Designing a nanobody against an archaeal HTH iclR-type protein

The target was an HTH iclR-type domain-containing protein from Archaea.

Target sequence: MGFPSAVDPRPMNRLDSLLELLSDGEWHRIADLSARLRLPEPRLKTILLFLSEHGFVQYRESEGSVKIQSELKALMEM

Starting nanobody, numbered sequentially along the chain: QVQLVESGGGLVQAGGSLRLSCAASGFSFLQLSVHWYRQAPGKEREWVAAIKILIGTTHYADSVKGRFTISRDNAKNTVYLQMNSLKPEDTAVYYCNVLVLDPDLDLLNYWGQGTQVTVSS

This is the structural model for those sequences.
């Protein structure tokens, strides 16, 4: 059924990494997230704006920061 | 295996109704929104309606407001487009589109094959 015990656990993908970084429910600077995720800031901002429009995060452009909405945490736990 | 299956199209008299379905399966990605588009012969594809998955907010093109209603059955991962008071100008192939955020943080659109709606006068 499965492979031998030498099968590596799968590395955490960028989506899971983003959600984990935001999981403390606190505000995070986009520059810090960009560095941690190894994504250029413009690309990360585009993604976060879409997530904000869809209700997954709160986005403060003036501070360059983002915080997870509790609804997204609940959805990921289901 | 990502699959989008539209159904519910057909031939209907003007003033009639149809309900389209878009059933999604095989997604391991974060689904953001579902959209309906349509394309009449010789015309560009046009946006019709959308629903945001998490918050349930709906949006409509002006040409269909008050006549069409988009909704979702969360348990079945299926989106519906209820089309009432149909007009000949609603004749088109209707496409379901799902906007997702994939595991690599790419925004991707998945398209169904389309379902034909024909409204006769």
């Amino acid at each position: 059924m499965g492979f031998p015990s030498a099968v590596d656990p799968r590395p955490m993908n960028r989506l899971d990494s983003l959600l984990e970084l935001l999981s403390d429910g606190e505000w995070h600077r986009i520059a810090d997230l960009s560095a941690r995720l190894r994504l250029p800031e413009p690309r990360l901002k585009t993604i976060l704006l879409f997530l904000s429009e869809h209700g997954f995060v709160q986005y403060r452009e003036s501070e360059g920061s983002v915080k997870i909405q509790s609804e997204l945490k609940a959805l990921m736990e289901m | 295996q990502v699959q989008l299956v539209e159904s519910g199209g057909g031939l209907v008299q003007a003033g009639g109704s149809l309900r389209l379905s878009c059933a999604a399966s095989g997604f391991s990605f974060l689904q953001l929104s579902v959209h309906w588009y349509r394309q009449a012969p010789g015309k560009e594809r046009e946006w019709v309606a959308a629903i945001k998955i998490l918050i349930g907010t709906t949006h409509y093109a002006d040409s269909v407001k008050g006549r069409f209603t988009i909704s979702r059955d969360n348990a079945k991962n299926t989106v519906y487009l209820q089309m009432n008071s149909l007009k000949p100008e609603d004749t088109a192939v209707y496409y379901c589109n799902v906007l997702v955020l994939d595991p690599d943080l790419d925004l991707l659109n998945y398209w169904g094959q389309g379902t034909q709606v024909t409204v006769s006068s």

Every structure and effect described here was computed rather than measured.

The first variant, with I55Y and L105V in the nanobody, came out as probably looser than the starting design in the prediction. Y55 in CDR2 gained a hydrogen bond to target E71, while V105 in CDR3 traded contact with target L18 for I47. Binder S33 also lost its hydrogen bond to target H54. The gains apparently did not cover the losses, though neither substitution could be blamed alone.

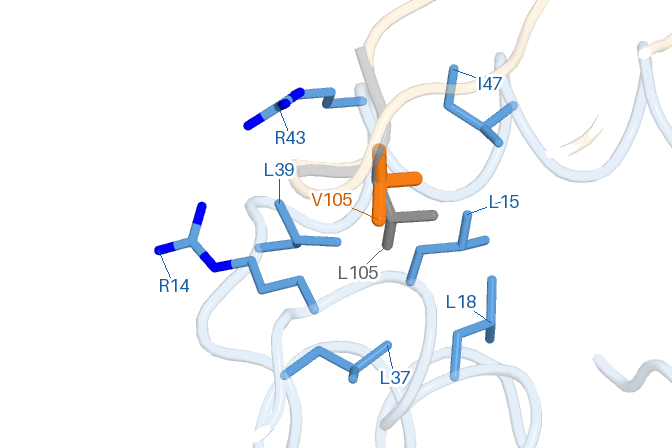
Binder L105V among target R14, L15, L18, L37, L39, R43 and I47, with the old side chain gray, the new one orange and target residues blue. Only one of the repeated predictions is pictured each time, with dashes for its possible hydrogen bonds; a bond that most other predictions lack is treated as absent in the text.

With L32N and D102Y, predicted binding worsened sharply, and the nanobody could not be placed reliably on the target. Binder L32 in CDR1 had rested against target H54 and F56, whereas D102 in CDR3 had only grazed target L15. A polar asparagine may have suited those rings poorly, or the bulky tyrosine may have disturbed CDR3.

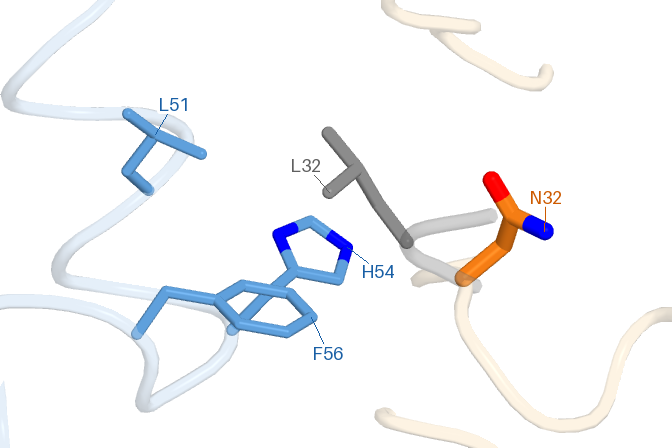
Binder L32N beside target L51, H54 and F56.

Here is what I55S and D104A did to this binder: they lowered its predicted affinity. Serine gave up the light contact that I55 had made with target E53, H54 and G55. A104 in CDR3 kept the backbone hydrogen bond to target R43, but removing a negative charge near that arginine may have cost some attraction.

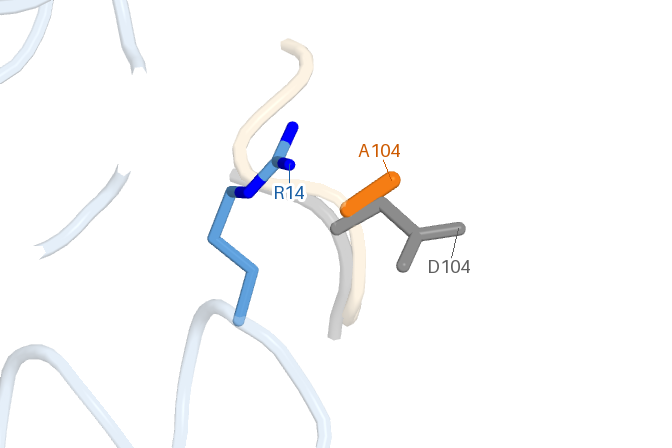
Binder D104A shown with target R14.

The L99I and L105F variant looked like a far worse binder than the starting design in the prediction, with no dependable bound arrangement. In CDR3, L99 had leaned on target F50, and L105 had nestled among target R14, L15, L18 and L39. Phenylalanine may have been too large for that spot, although isoleucine, which branches close to the backbone, could also have upset the fit.

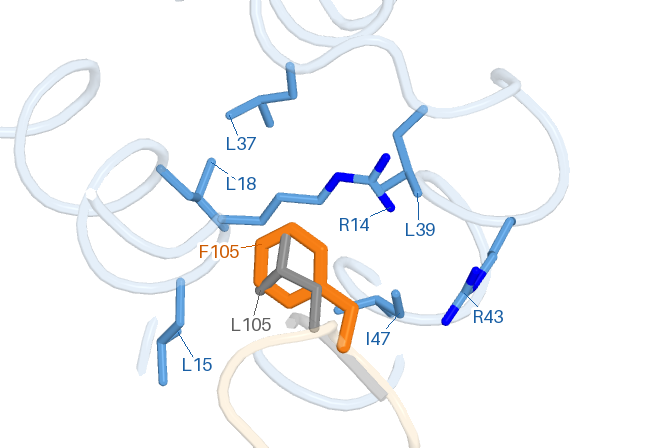
Binder L105F among target R14, L15, L18, L37, L39, R43 and I47.

Pairing I55S with L101W gave a variant predicted to be much looser than the starting design, and its position on the target was uncertain. Binder L101 in CDR3 had sat within a hydrophobic cluster of target L15, I47 and L51, where tryptophan plausibly lacked room. I55S had already appeared in a milder setback, which cast suspicion on the tryptophan without isolating it.

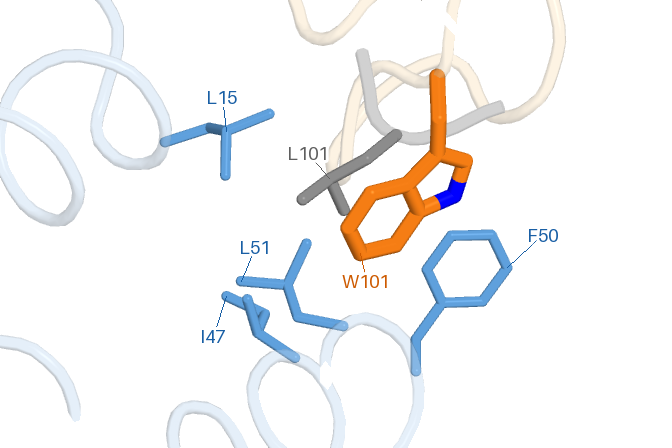
Binder L101W beside target L15, I47, F50 and L51.

Modelled binding with L101E and L105Q fell steeply, leaving no trustworthy complex. Both CDR3 leucines had covered nonpolar parts of the target, with target L15 touching each. Burying a charged glutamate or a polar glutamine means stripping away its water, and this surface probably offered little in return.

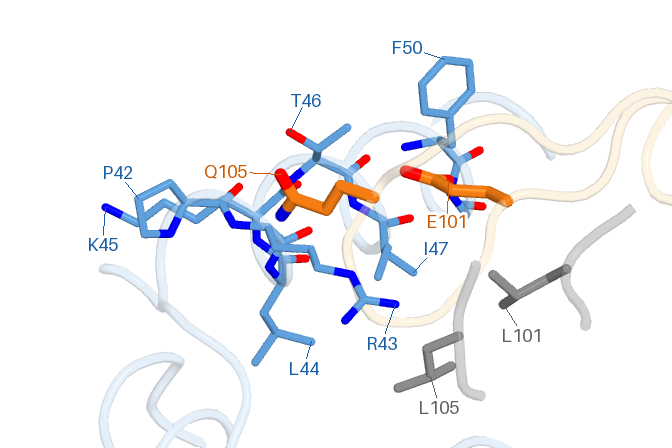
Binder L101E and L105Q, laid onto the earlier design's pose, with target residues including R43, I47, F50 and L51.

Together, L101H and D102T greatly lowered the expected affinity, and no clear binding mode emerged. Binder D102 had made little contact, so the simpler reading was that histidine, flatter and more polar than leucine, fitted badly against target L15, I47 and L51. An effect of threonine on the loop's shape remained possible.

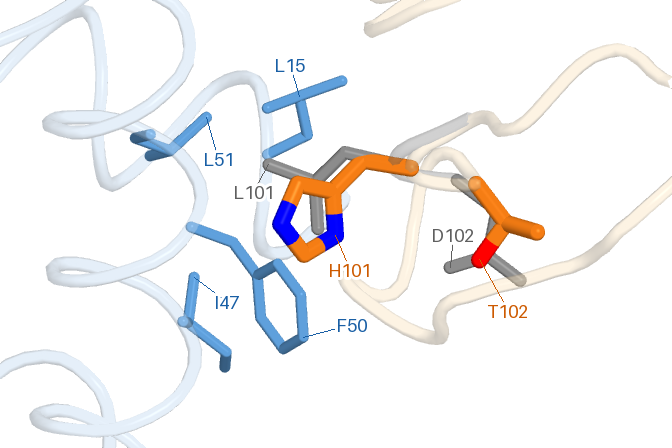
Binder L101H and D102T with target L15, I47, F50 and L51.

The F29V and I53L variant looked like a better binder than the starting design when modelled. In CDR1, F29 had made no consistent contact, and V29 only brushed target L15. In CDR2, neither isoleucine nor leucine at position 53 steadily engaged the target. The contacts did not explain the gain. Both substitutions were carried forward into the best design so far.

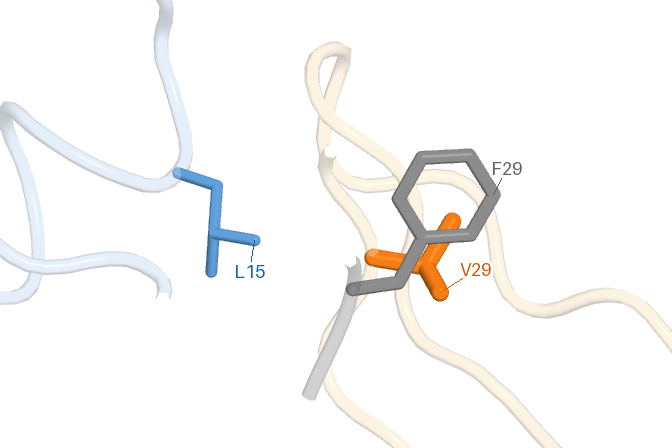
Binder F29V near target L15.

Next came V29P and L101P, predicted to bind far more loosely than the best design so far, with no settled placement. Proline restricts the backbone and removes its amide hydrogen, so it could have distorted either CDR1 or CDR3. It also lacks the reach that had let binder L101 meet target L15, I47 and L51.

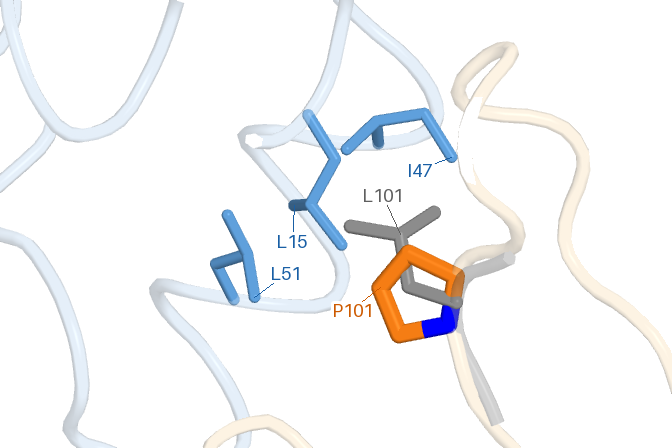
Binder L101P beside target L15, I47 and L51.

Predicted binding with L32I and D106N held about level. Binder I32 stayed against target H54 and F56 and also reached F50, while N106 in CDR3 replaced a salt bridge to target R43 with a hydrogen bond. Elsewhere, binder L54 met target E71, and binder S33 lost its hydrogen bond to target H54. These conservative changes were either both tolerated or offset each other, and neither was kept.

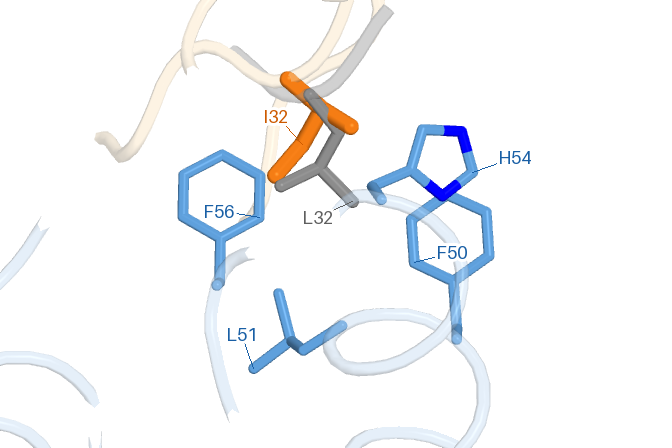
Binder L32I beside target F50, L51, H54 and F56.

Here is what Q31R and L107F did: they raised the computed affinity. In CDR3, L107 had touched target F50, and the larger F107 covered both I47 and F50, although binder L105 lost its packing against target L18 and L39. Position 31 in CDR1 merely skimmed target F56 before and after. Broader hydrophobic contact from the ring was a plausible explanation, but the arginine could have contributed too. Both joined the best design so far.

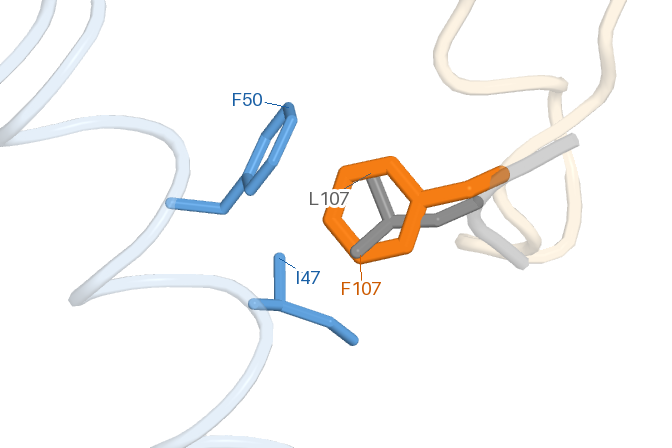
Binder L107F beside target I47 and F50.

The K52I and F107H variant looked much worse than the best design so far, and its predicted complex was unreliable. Binder K52 in CDR2 had lain against target H54 and donated a hydrogen bond to the backbone of target E53, which an isoleucine side chain cannot do. Histidine kept a ring at binder position 107, but perhaps too polar a ring for target I47 and F50.

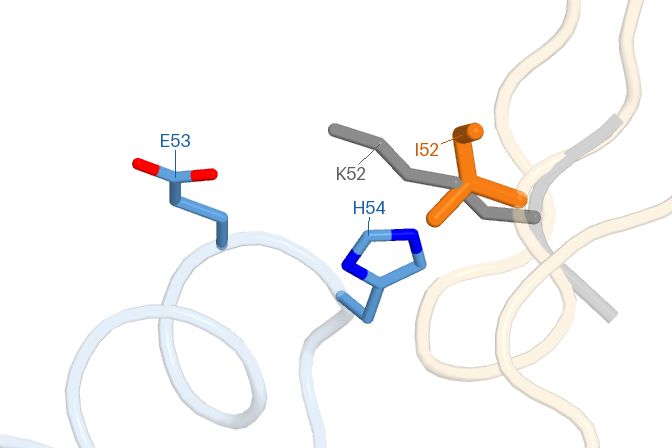
Binder K52I, laid onto the earlier design's pose, with target E53 and H54.

With L54I and D102S, the prediction pointed to looser binding than in the best design so far. I54 in CDR2 kept contact with target F56 and added G55, and S102 grazed target L15 as the aspartate had. The cost seemed to fall on their neighbours: binder K52 lost its hydrogen bond to target E53, binder I55 its packing against target G55, and binder L101 its packing against target L15.

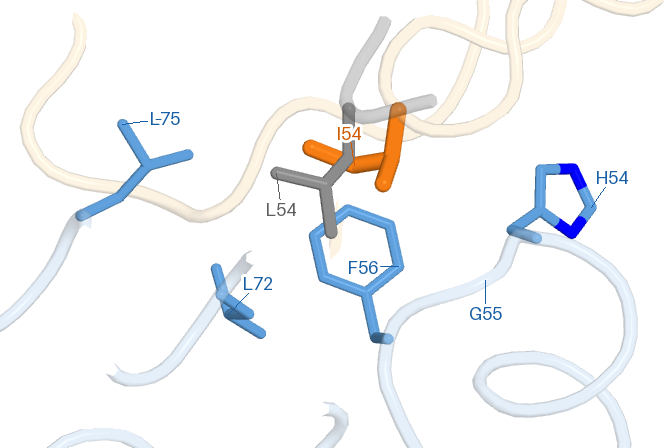
Binder L54I with target H54, G55, F56, L72 and L75.

Modelled binding with I55V and D102N stayed about the same. Binder I55 had pressed against target G55, and the shorter valine made only light contact with target H54 and G55. Binder N102, close to aspartate in shape, still brushed target L15. These peripheral positions seemed to tolerate small changes, but neither substitution was carried forward.

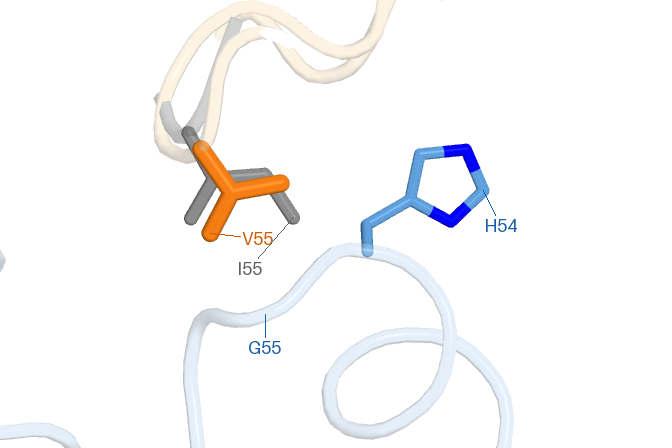
Binder I55V near target H54 and G55.

Introducing K52N and D102I cut the predicted affinity severely and left the binding geometry unresolved. Asparagine may have been too short to span target E53 and H54 as binder K52 had. Alternatively, a branched hydrophobic residue at binder position 102 may have unsettled CDR3, even though the aspartate had hardly touched the target.

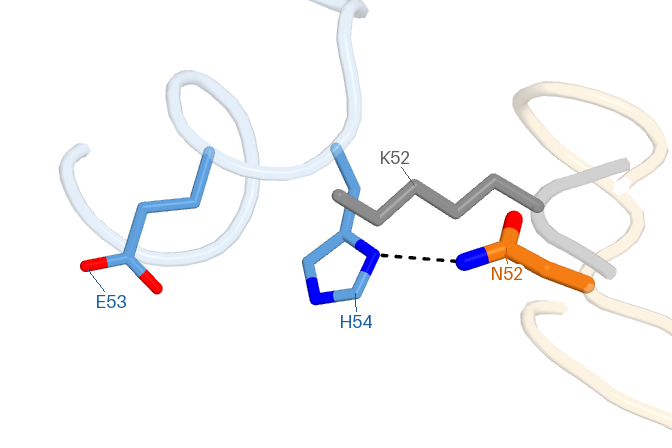
Binder K52N beside target E53 and H54.

The L54K and L105Y variant looked like a far weaker binder than the best design so far in the prediction, which found no convincing fit. Lysine put a charge where binder L54 had met target F56. Tyrosine put a large ring where binder L105 had fitted against target R14, L15 and I47. As with the earlier phenylalanine, crowding there was a reasonable but unproven explanation.

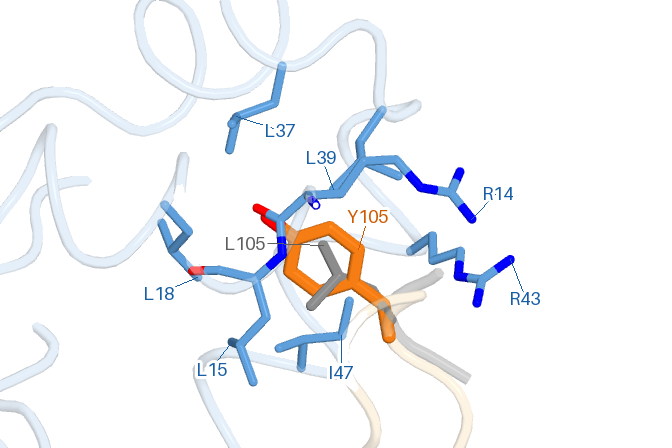
Binder L105Y among target R14, L15, L18, L37, L39, R43 and I47.

The variant with S28G and L54N was predicted to be tighter than the best design so far. Binder N54 kept the leucine's contact with target F56, reached target L75, and formed hydrogen bonds to target S70 and the backbone of target H54 and G55. In CDR1, S28 had made no steady contact, whereas G28 lightly touched target L15 and M76, and nearby binder L30 settled against target L72, L75 and M76.

In exchange, binder L32 lost its packing against target H54, binder I55 its packing against target G55, and binder K52 its hydrogen bond to target E53. The small amide probably satisfied polar groups that leucine could not, and glycine's flexibility may have helped CDR1 move closer. Their effects could not be separated, and both were kept.

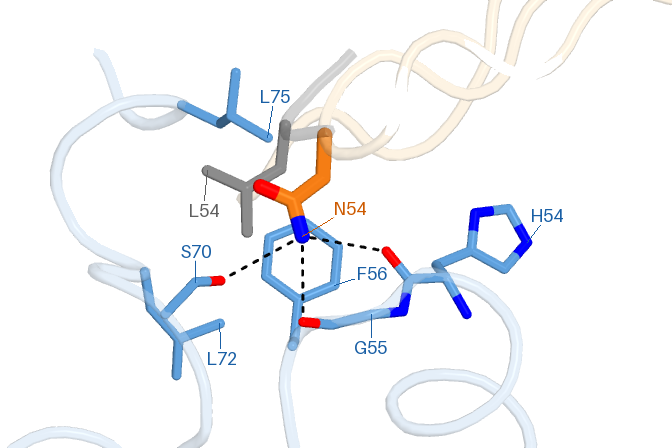
Binder L54N with target H54, G55, F56, S70, L72 and L75.

That variant was the best overall, carrying S28G, F29V, Q31R, I53L, L54N and L107F. It was predicted to bind far better than the starting nanobody, with a confidently modelled interface.

Final sequence: QVQLVESGGGLVQAGGSLRLSCAASGFGVLRLSVHWYRQAPGKEREWVAAIKLNIGTTHYADSVKGRFTISRDNAKNTVYLQMNSLKPEDTAVYYCNVLVLDPDLDFLNYWGQGTQVTVSS

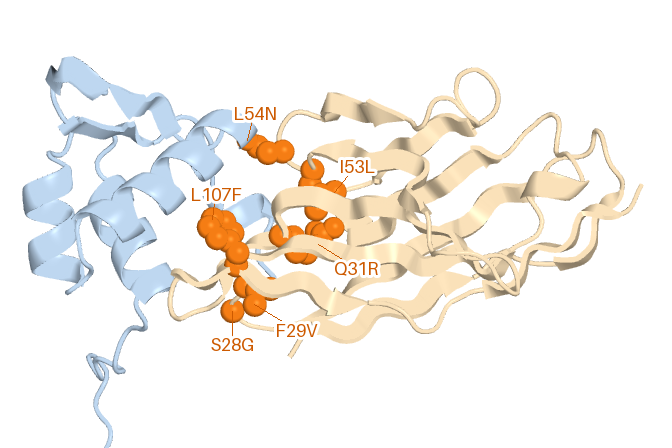
The whole final complex, with the target pale blue, the binder pale orange and side chains that differ from the start as orange spheres.

Against this target, the predictions favored a hydrophobic CDR3 of carefully matched size. Binder L101 met target I47 and L51, binder L105 lay among target R14, L15, L39 and I47, and binder L99 and F107 covered target F50. Polar contacts framed this patch, with backbone hydrogen bonds from binder P103 to target R14 and L15, and with binder D104 and D106 engaging target R43. A neutral hydrogen bond at position 106 was tolerated alongside L32I.

Around target F56, the predictions favored aliphatic side chains at binder positions 30 and 32, with L30 extending to target L72, L75 and M76. They also favored keeping binder K52 against target H54 and, together with glycine at position 28, placing a small hydrogen-bonding amide at position 54.

Because substitutions came in pairs, the warnings are inferences. The predictions disfavored every variant that replaced leucine at binder position 101 or 105, whether with something smaller, aromatic or polar. They also disfavored variants that removed K52, put a polar residue at position 32 or 107, or changed D102 to anything tried other than asparagine. The best predicted binder kept its central leucines, covered more of the hydrophobic surface around them, and added polar groups where the target offered hydrogen-bonding partners.